Redesigning a nanobody against a Flavobacterium T9SS type A sorting domain-containing protein

Target sequence: MLFPNPASDDLNIEIESDIKQMVIYNEQGQQVFLGTQKKENISCLNNGVYTIKIEDEQGEIRTTKFLKK

Starting nanobody sequence: QVQLVESGGGLVQAGGSLRLSCAASGSSLKLNQMGWYRQAPGKQRELVAAIMSSGKTTYGDFVKGRFTISRGNAKNTVYLQMNSLSVEDTAVYYCAALFRRSSSKANAYWGQGTQVTVSS

This is the structural model for those sequences.
Amino acid sequence: MLFPNPASDDLNIEIESDIKQMVIYNEQGQQVFLGTQKKENISCLNNGVYTIKIEDEQGEIRTTKFLKK
Amino acid sequence: QVQLVESGGGLVQAGGSLRLSCAASGSSLKLNQMGWYRQAPGKQRELVAAIMSSGKTTYGDFVKGRFTISRGNAKNTVYLQMNSLSVEDTAVYYCAALFRRSSSKANAYWGQGTQVTVSS
Repeated sequence: MLFPNPASDDLNIEIESDIKQMVIYNEQGQQVFLGTQKKENISCLNNGVYTIKIEDEQGEIRTTKFLKK
Repeated sequence: QVQLVESGGGLVQAGGSLRLSCAASGSSLKLNQMGWYRQAPGKQRELVAAIMSSGKTTYGDFVKGRFTISRGNAKNTVYLQMNSLSVEDTAVYYCAALFRRSSSKANAYWGQGTQVTVSS
């Protein structure tokens, strides 16, 4: 689960495992942000809809969408 | 094959400065982000600074204006100017890159890391 959604400056990932990395994709499918922690500052992203792919330390992959405002 | 090569690490006294360099080689691929991440023993890897293809930058909260990421004139090169270093900045610093082309198995490319050690 991600919060807040819509997000502005910070994006928080609520999962049990620690994450290894996460990558955010824009609507064109381009990779636009690389994070390594459950809380990341995403103020550098333009407003819009994004997809985030999260890899945890056990190698499990989760994908979801969020709105950046 | 894409390779990221970091340089500029070393031993420095507290209050000192270092400049890290990273160059991505092995392709004409377009990058959406290059950045610096660091990892101290027993801690998770954390973002230090990143620069987007747009020129927008982001910094980790701990940077507090002490570090500056910039692009070099050379293609796919970034620098990290680190000023006012403290012992808490001791870590391995990794360069990382996101290329514009997406992959269903989204993996960033990472360098081997360069050690920065700040002595008191």

The site on this Flavobacterium protein centers on a hydrophobic strand, Val32, Phe33 and Leu34, with Gln31 and Cys44 in nearby loops. The nanobody meets it with its three binding loops, CDR1 to CDR3, and part of its framework. Residues are numbered sequentially along each chain, not by an antibody scheme.

All structures and binding outcomes here are computed predictions, not measurements. Each design is made from, and compared with, the best design so far.

1. Introducing serine 102 to tyrosine and asparagine 107 to histidine is predicted to lower binding. In the binder's CDR3, Ser102 rests against target Tyr25 and hydrogen bonds to the backbone of target Gly29, while Asn107 makes only glancing contact. The variant has no reliable pose to show which replacement matters, and neither is kept.

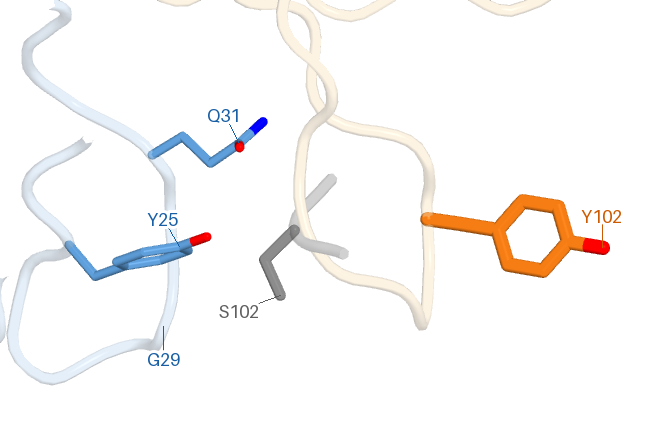
Serine 102 to tyrosine, laid onto the earlier pose, with the old side chain gray, the new one orange and target Tyr25, Gly29 and Gln31 blue. These views use one predicted model apiece and draw its polar contacts as dashes; the description keeps to bonds found in a majority of the models.

2. Changing arginine 101 to glutamine and serine 103 to arginine within CDR3 disfavors binding in the model. The original residues hydrogen bond through their backbones to target Gln31 and Tyr25, respectively. New side chains might disturb that loop shape, but the variant's placement is too uncertain to tell. The starting design stays.

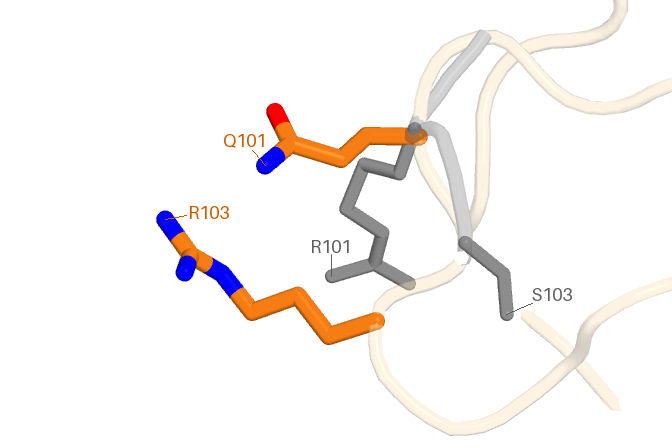
Arginine 101 to glutamine and serine 103 to arginine, laid onto the earlier pose, with no target residue close enough to draw.

3. With leucine 98 to tryptophan and phenylalanine 99 to threonine, predicted affinity is far lower than the starting design's. Binder Leu98 nestles against target Val23 and the stretch from Gln31 to Leu34, whereas binder Phe99 only grazes the target. Tryptophan may be too bulky here, though there is no dependable pose to confirm it. Both replacements are dropped.

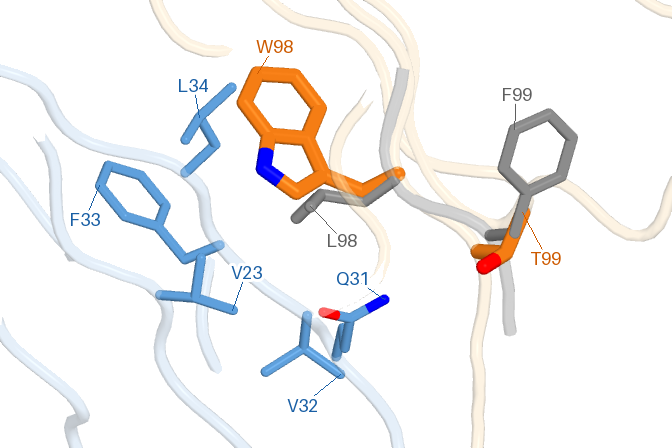
Leucine 98 to tryptophan and phenylalanine 99 to threonine, laid onto the earlier pose beside target Val23 and Gln31 to Leu34.

4. If you change glutamine 33 to phenylalanine and methionine 52 to asparagine, predicted binding goes up sharply. In CDR1, position 33 trades a hydrogen bond to the backbone of target Leu34 for packing against target Val32, Phe33 and Leu34. In CDR2, position 52 trades packing against target Val32 and Cys44 for a hydrogen bond to that cysteine's backbone. An aromatic ring plausibly suits the hydrophobic strand, and an amide the loop backbone. The pair shares the credit and is carried forward.

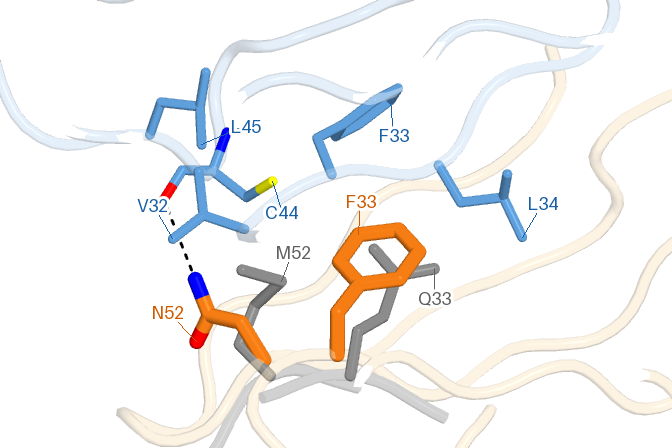
Glutamine 33 to phenylalanine and methionine 52 to asparagine, with target Val32, Phe33, Leu34, Cys44 and Leu45.

5. According to the structural model, changing lysine 56 to threonine and serine 102 to alanine greatly decreases binding. Binder Lys56 lies against target Cys44 and hydrogen bonds to target Asn46, while binder Ser102 by now only brushes the target. Threonine may lack lysine's reach, but the variant cannot be placed reliably, and it is set aside.

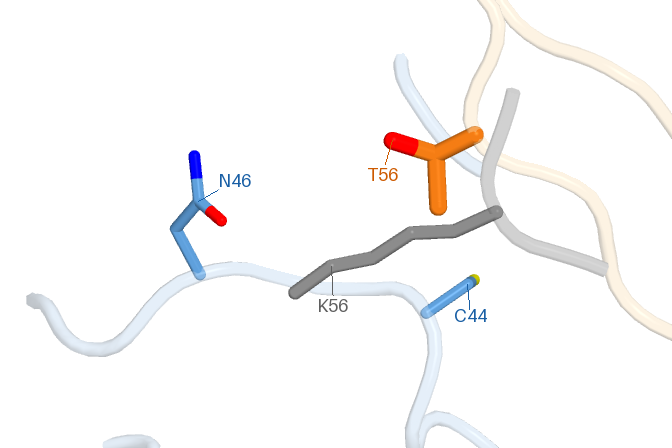
Lysine 56 to threonine, with target Cys44 and Asn46.

6. The design with phenylalanine 99 to arginine and lysine 105 to methionine is predicted to be affinity-neutral. Both binder positions start with little contact. Arg99 adds a hydrogen bond from its backbone to target Gln31, and Met105 settles against target Lys53 and Ile61. The contacts do not explain why these additions bring no gain, and neither replacement is kept.

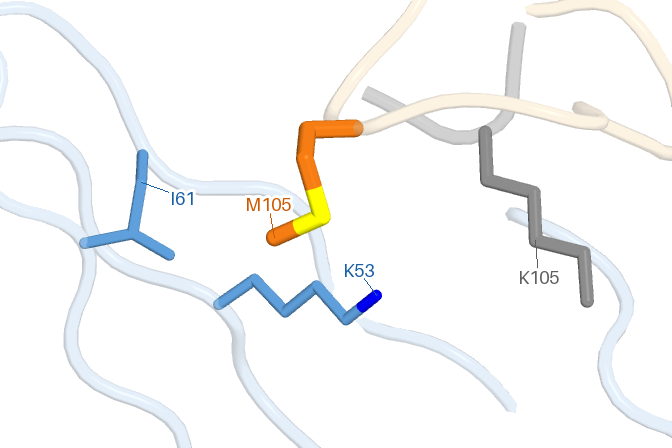
Lysine 105 to methionine near target Lys53 and Ile61, with the old binder laid onto the new pose.

7. Introducing phenylalanine 33 to lysine and asparagine 52 to histidine is expected to lower binding greatly. This removes both the ring covering the target's hydrophobic strand and the amide bonded to target Cys44, and no convincing pose emerges. Burying a charge against that strand would probably be costly, though histidine may contribute too. Both are dropped.

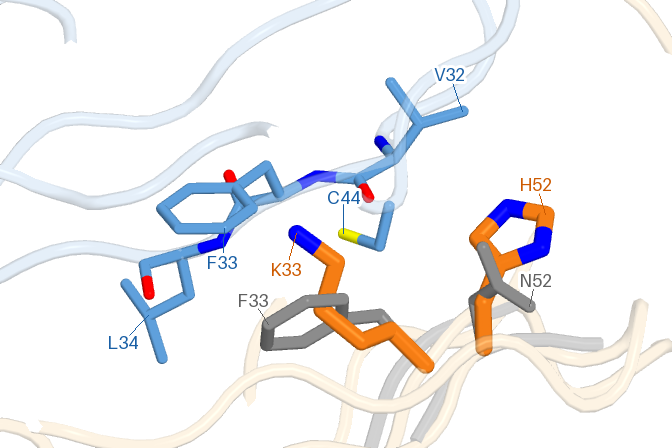
Phenylalanine 33 to lysine and asparagine 52 to histidine, laid onto the earlier pose beside target Val32, Phe33, Leu34 and Cys44.

8. Changing leucine 98 to tyrosine within CDR3 strongly disfavors predicted binding. Binder Leu98 fits against target Gln31 through Leu34, and this replacement alone leaves the complex without a trustworthy arrangement. Together with the earlier tryptophan, it suggests a space that suits a compact aliphatic side chain better than a large ring. Leucine stays.

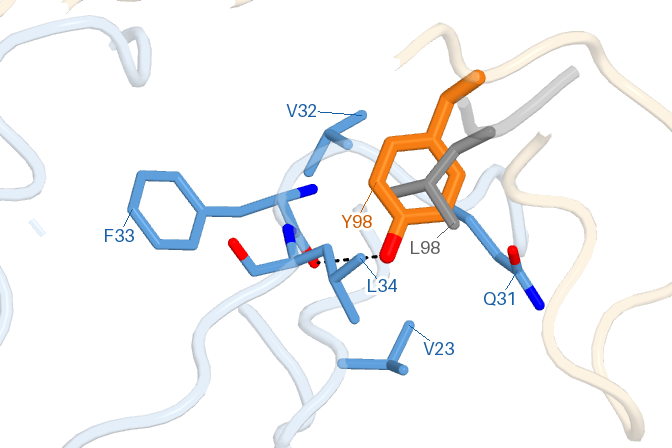
Leucine 98 to tyrosine, with target Val23 and Gln31 to Leu34.

9. With asparagine 32 to tyrosine and threonine 58 to arginine, computed affinity is far lower. The binder's new Tyr32 touches target Gln31 and Val32, and its Arg58 touches target Phe33 and Cys44, but the old hydrogen bonds to the backbones of target Gln31 and Asn41 disappear. Binder Asn52 and Lys56 also lose their hold on target Cys44, and binder Phe33 slips off target Val32. The larger side chains may displace their neighbors, and neither is kept.

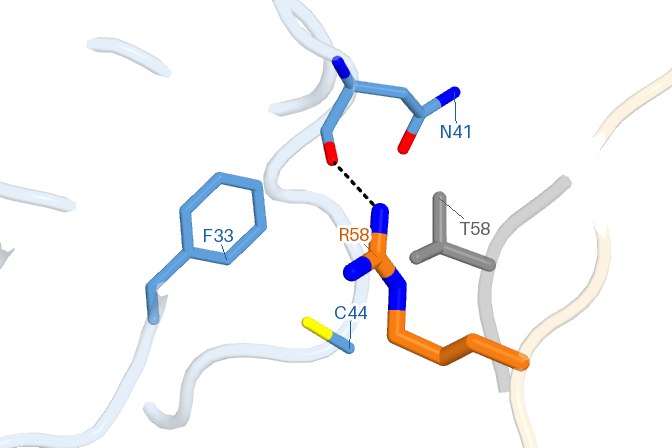
Threonine 58 to arginine, with target Phe33, Asn41 and Cys44.

10. If you change arginine 100 to leucine and asparagine 107 to histidine, predicted binding stays about the same. Binder Leu100 makes fuller contact with target Gln30 than arginine does, while position 107 skims target Gln31 either way. A hydrophobic side chain probably gains little against a polar glutamine. The best design so far is unchanged.

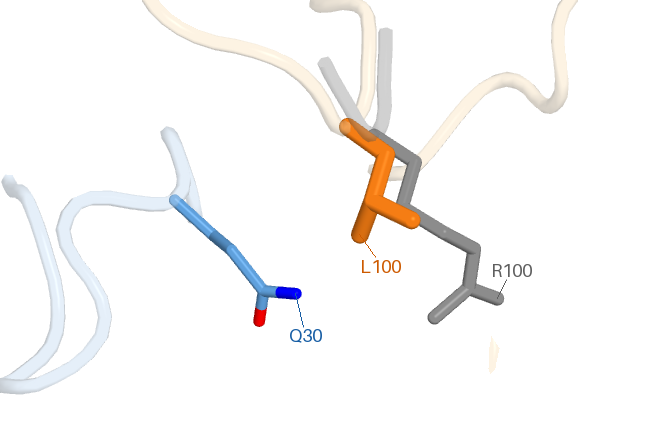
Arginine 100 to leucine, with target Gln30.

11. According to the structural model, threonine 58 to serine increases binding. Threonine hydrogen bonds to the backbone of target Asn41 and touches target Cys44. Serine keeps these contacts and adds hydrogen bonds to the target's Asn41 side chain and Ser43 and Cys44 backbones. Nearby, binder Thr57 and Lys56 bond to the backbones of target Cys44 and Leu45, respectively, and binder Leu47 meets target Phe33. Losing a methyl group seems to let CDR2 sit closer while retaining the hydroxyl. Ser58 is carried forward.

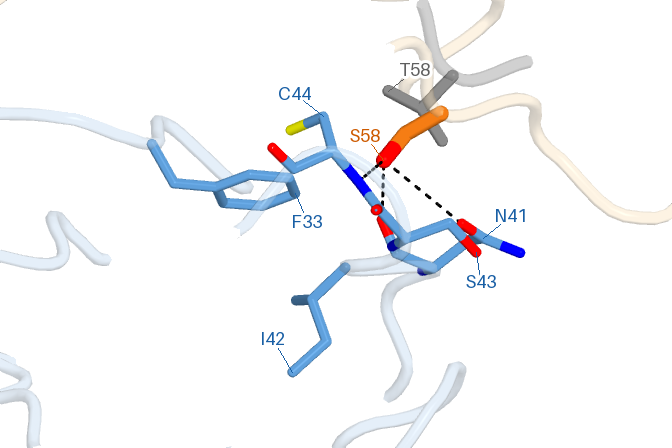
Threonine 58 to serine, with target Phe33 and Asn41 to Cys44.

12. The phenylalanine 33 to serine design is predicted to be strongly affinity-reducing. Where the ring spans target Val32, Phe33 and Leu34, serine hardly reaches Val32. Binder Tyr37 and Ala108 also lose their packing against target Thr36 and Leu34, respectively. This single replacement points to the ring's hydrophobic coverage as a major support, and phenylalanine stays.

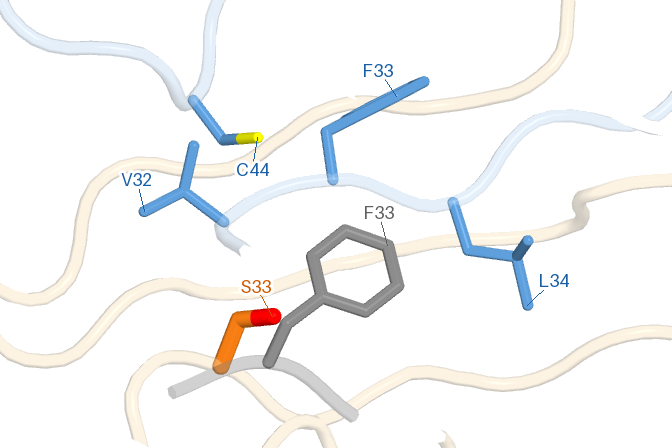
Phenylalanine 33 to serine, with target Val32, Phe33, Leu34 and Cys44.

13. Introducing leucine 29 to serine and arginine 101 to threonine is predicted to leave binding essentially intact. Neither binder position has a lasting contact with the target before or after, which probably explains the tolerance. Binder Lys56 comes near the similarly charged target Lys68 without evident cost. This design is not adopted.

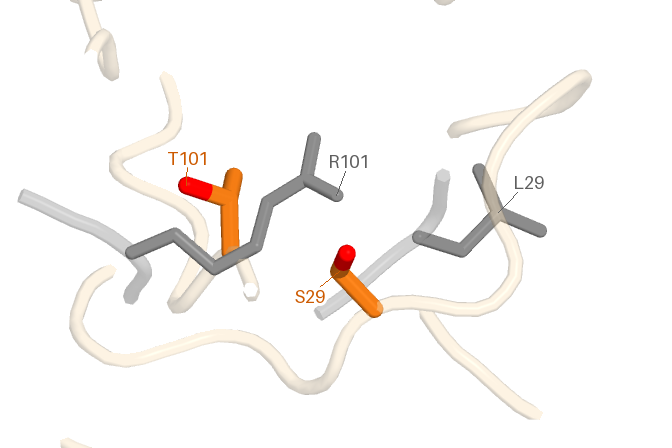
Leucine 29 to serine and arginine 101 to threonine, with no target residue close enough to draw.

14. Changing asparagine 52 to leucine and serine 58 to isoleucine within CDR2 strongly disfavors binding in the model. Leucine touches target Val32 and isoleucine touches target Cys44, but neither side chain can hydrogen bond. The bonds from both positions to the target's Asn41 to Leu45 stretch vanish, as do those from binder Lys56 and Thr57. Hydrophobic contact seems a poor substitute for that network, and both replacements are dropped.

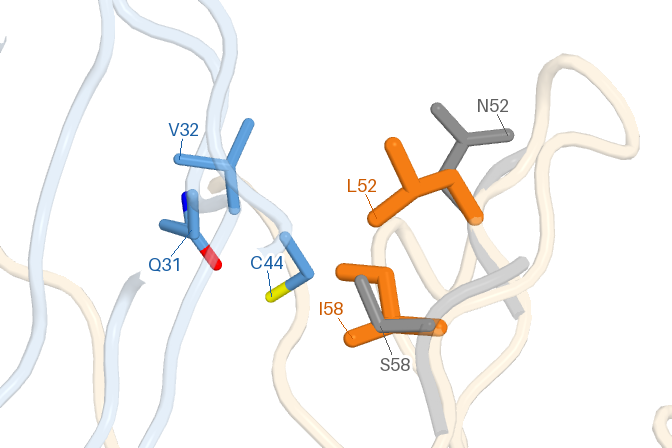
Asparagine 52 to leucine and serine 58 to isoleucine near target Gln31, Val32 and Cys44, with the old binder laid onto the new pose.

15. The phenylalanine 33 to valine variant's predicted affinity is lower than that of the best design so far. Valine retains contact with target Val32 but misses target Phe33 and Leu34, and binder Leu98 loses target Val32. The drop is milder than with serine, suggesting that hydrophobicity helps but reach matters too. Phenylalanine is retained.

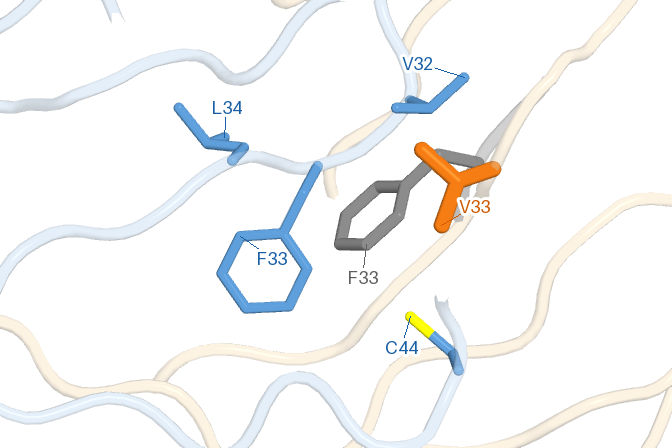
Phenylalanine 33 to valine, with target Val32, Phe33, Leu34 and Cys44.

16. If you change phenylalanine 99 to histidine and serine 102 to leucine, computed binding stays roughly level. Binder His99 bonds to target Gln31 through its own backbone, as arginine does in design 6, and position 102 loses a faint contact with target Gly29. Neither side chain appears to carry much of the interface, and the replacements are not kept.

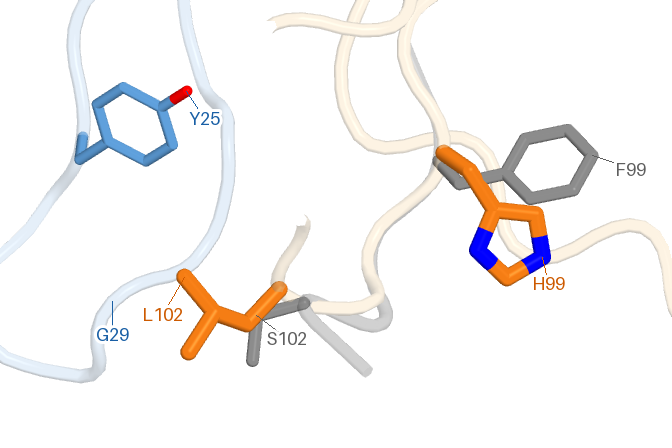
Phenylalanine 99 to histidine and serine 102 to leucine, with target Tyr25 and Gly29.

17. According to the structural model, changing tyrosine 59 to tryptophan and serine 102 to arginine leaves binding largely unaffected. Either ring at position 59 only grazes target Asn41. Binder Arg102 gains a hydrogen bond to the backbone of target Gln28, while binder Leu47 loses target Phe33. These shifts may be minor or may cancel, and the design is set aside.

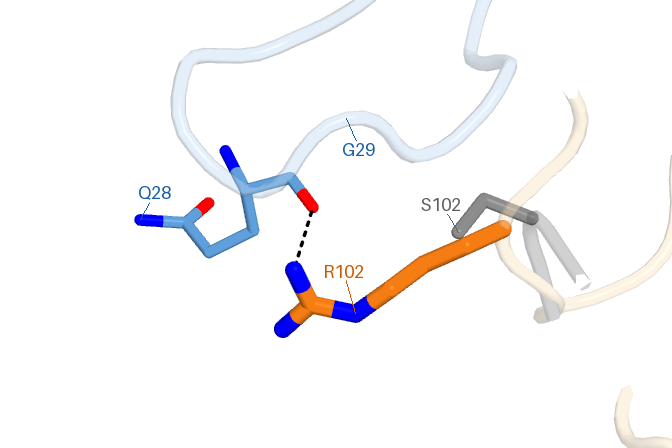
Serine 102 to arginine, with target Gln28 and Gly29.

18. The design with phenylalanine 33 to tryptophan and lysine 56 to valine is predicted to be strongly affinity-reducing. Tryptophan may crowd the target strand that phenylalanine covers, and valine cannot reproduce lysine's hydrogen bond to the backbone of target Leu45. With two replacements and no credible pose, the cause remains open. Both are dropped.

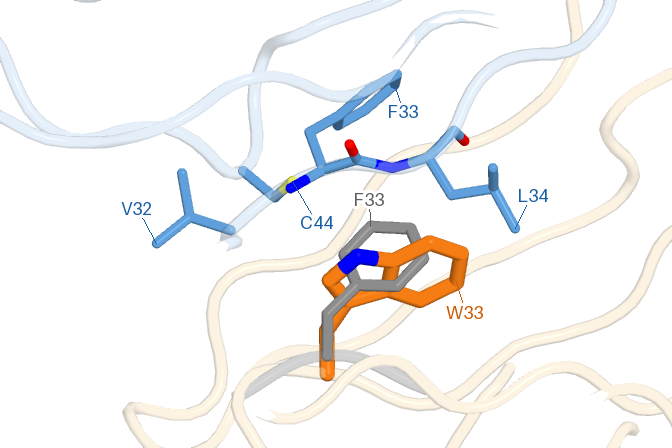
Phenylalanine 33 to tryptophan, laid onto the earlier pose beside target Val32, Phe33, Leu34 and Cys44.

19. With arginine 101 to threonine and alanine 108 to proline, predicted affinity is higher. Proline keeps alanine's contact with target Leu34 and adds target Gln21. Binder Ser104 and Asn107 gain hydrogen bonds to target Gln31, which binder Thr101 only brushes. Proline may stiffen CDR3 in a useful shape, and the neutral result with Thr101 in design 13 makes proline the likelier cause, though it is never tested alone. Both replacements are kept.

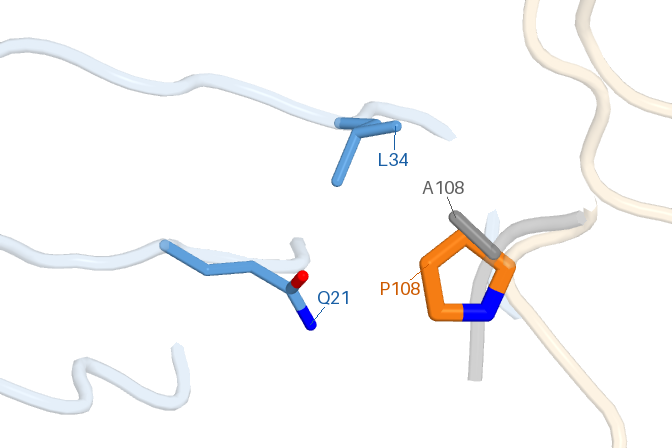
Alanine 108 to proline, with target Gln21 and Leu34.

Design 19 is the best overall, with a confidently modelled interface and predicted binding far better than at the start. It carries glutamine 33 to phenylalanine, methionine 52 to asparagine, threonine 58 to serine, arginine 101 to threonine and alanine 108 to proline.

Final nanobody sequence: QVQLVESGGGLVQAGGSLRLSCAASGSSLKLNFMGWYRQAPGKQRELVAAINSSGKTSYGDFVKGRFTISRGNAKNTVYLQMNSLSVEDTAVYYCAALFRTSSSKANPYWGQGTQVTVSS

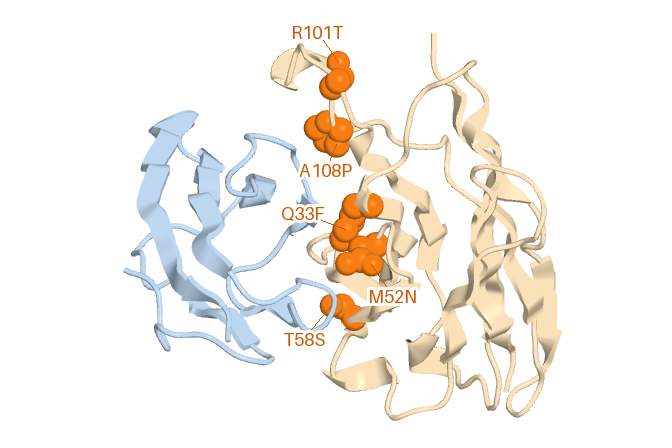
The final complex, with the target pale blue, the binder pale orange and the side chains that differ from the start as orange spheres.

Against this target, the predictions favor well-fitted hydrophobic cover for the Val32 to Leu34 strand. At binder position 33 that means phenylalanine: valine does worse, serine much worse, and the paired designs containing lysine or tryptophan also fall far behind. At position 98 it means leucine, avoiding large aromatic rings. Binder Tyr37, Pro108 and Trp110 complete the cover around target Leu34, although the two framework residues are never varied.

Along the target's Asn41 to Leu45 stretch, the predictions favor polar side chains that hydrogen bond to backbone. Serine at binder position 58 has the most direct support, while the case for Asn52 and Lys56 rests on paired replacements. Designs that put bulkier or purely hydrophobic residues at these positions fare poorly.

Binder positions 99 to 102, 105 and 107 accept varied side chains once Phe33 and Asn52 are present, but extra contacts there do not reliably help. The predictions favor keeping the hydrophobic center snug and CDR2 close to the target backbone, and avoiding replacements that gain a contact at the expense of either.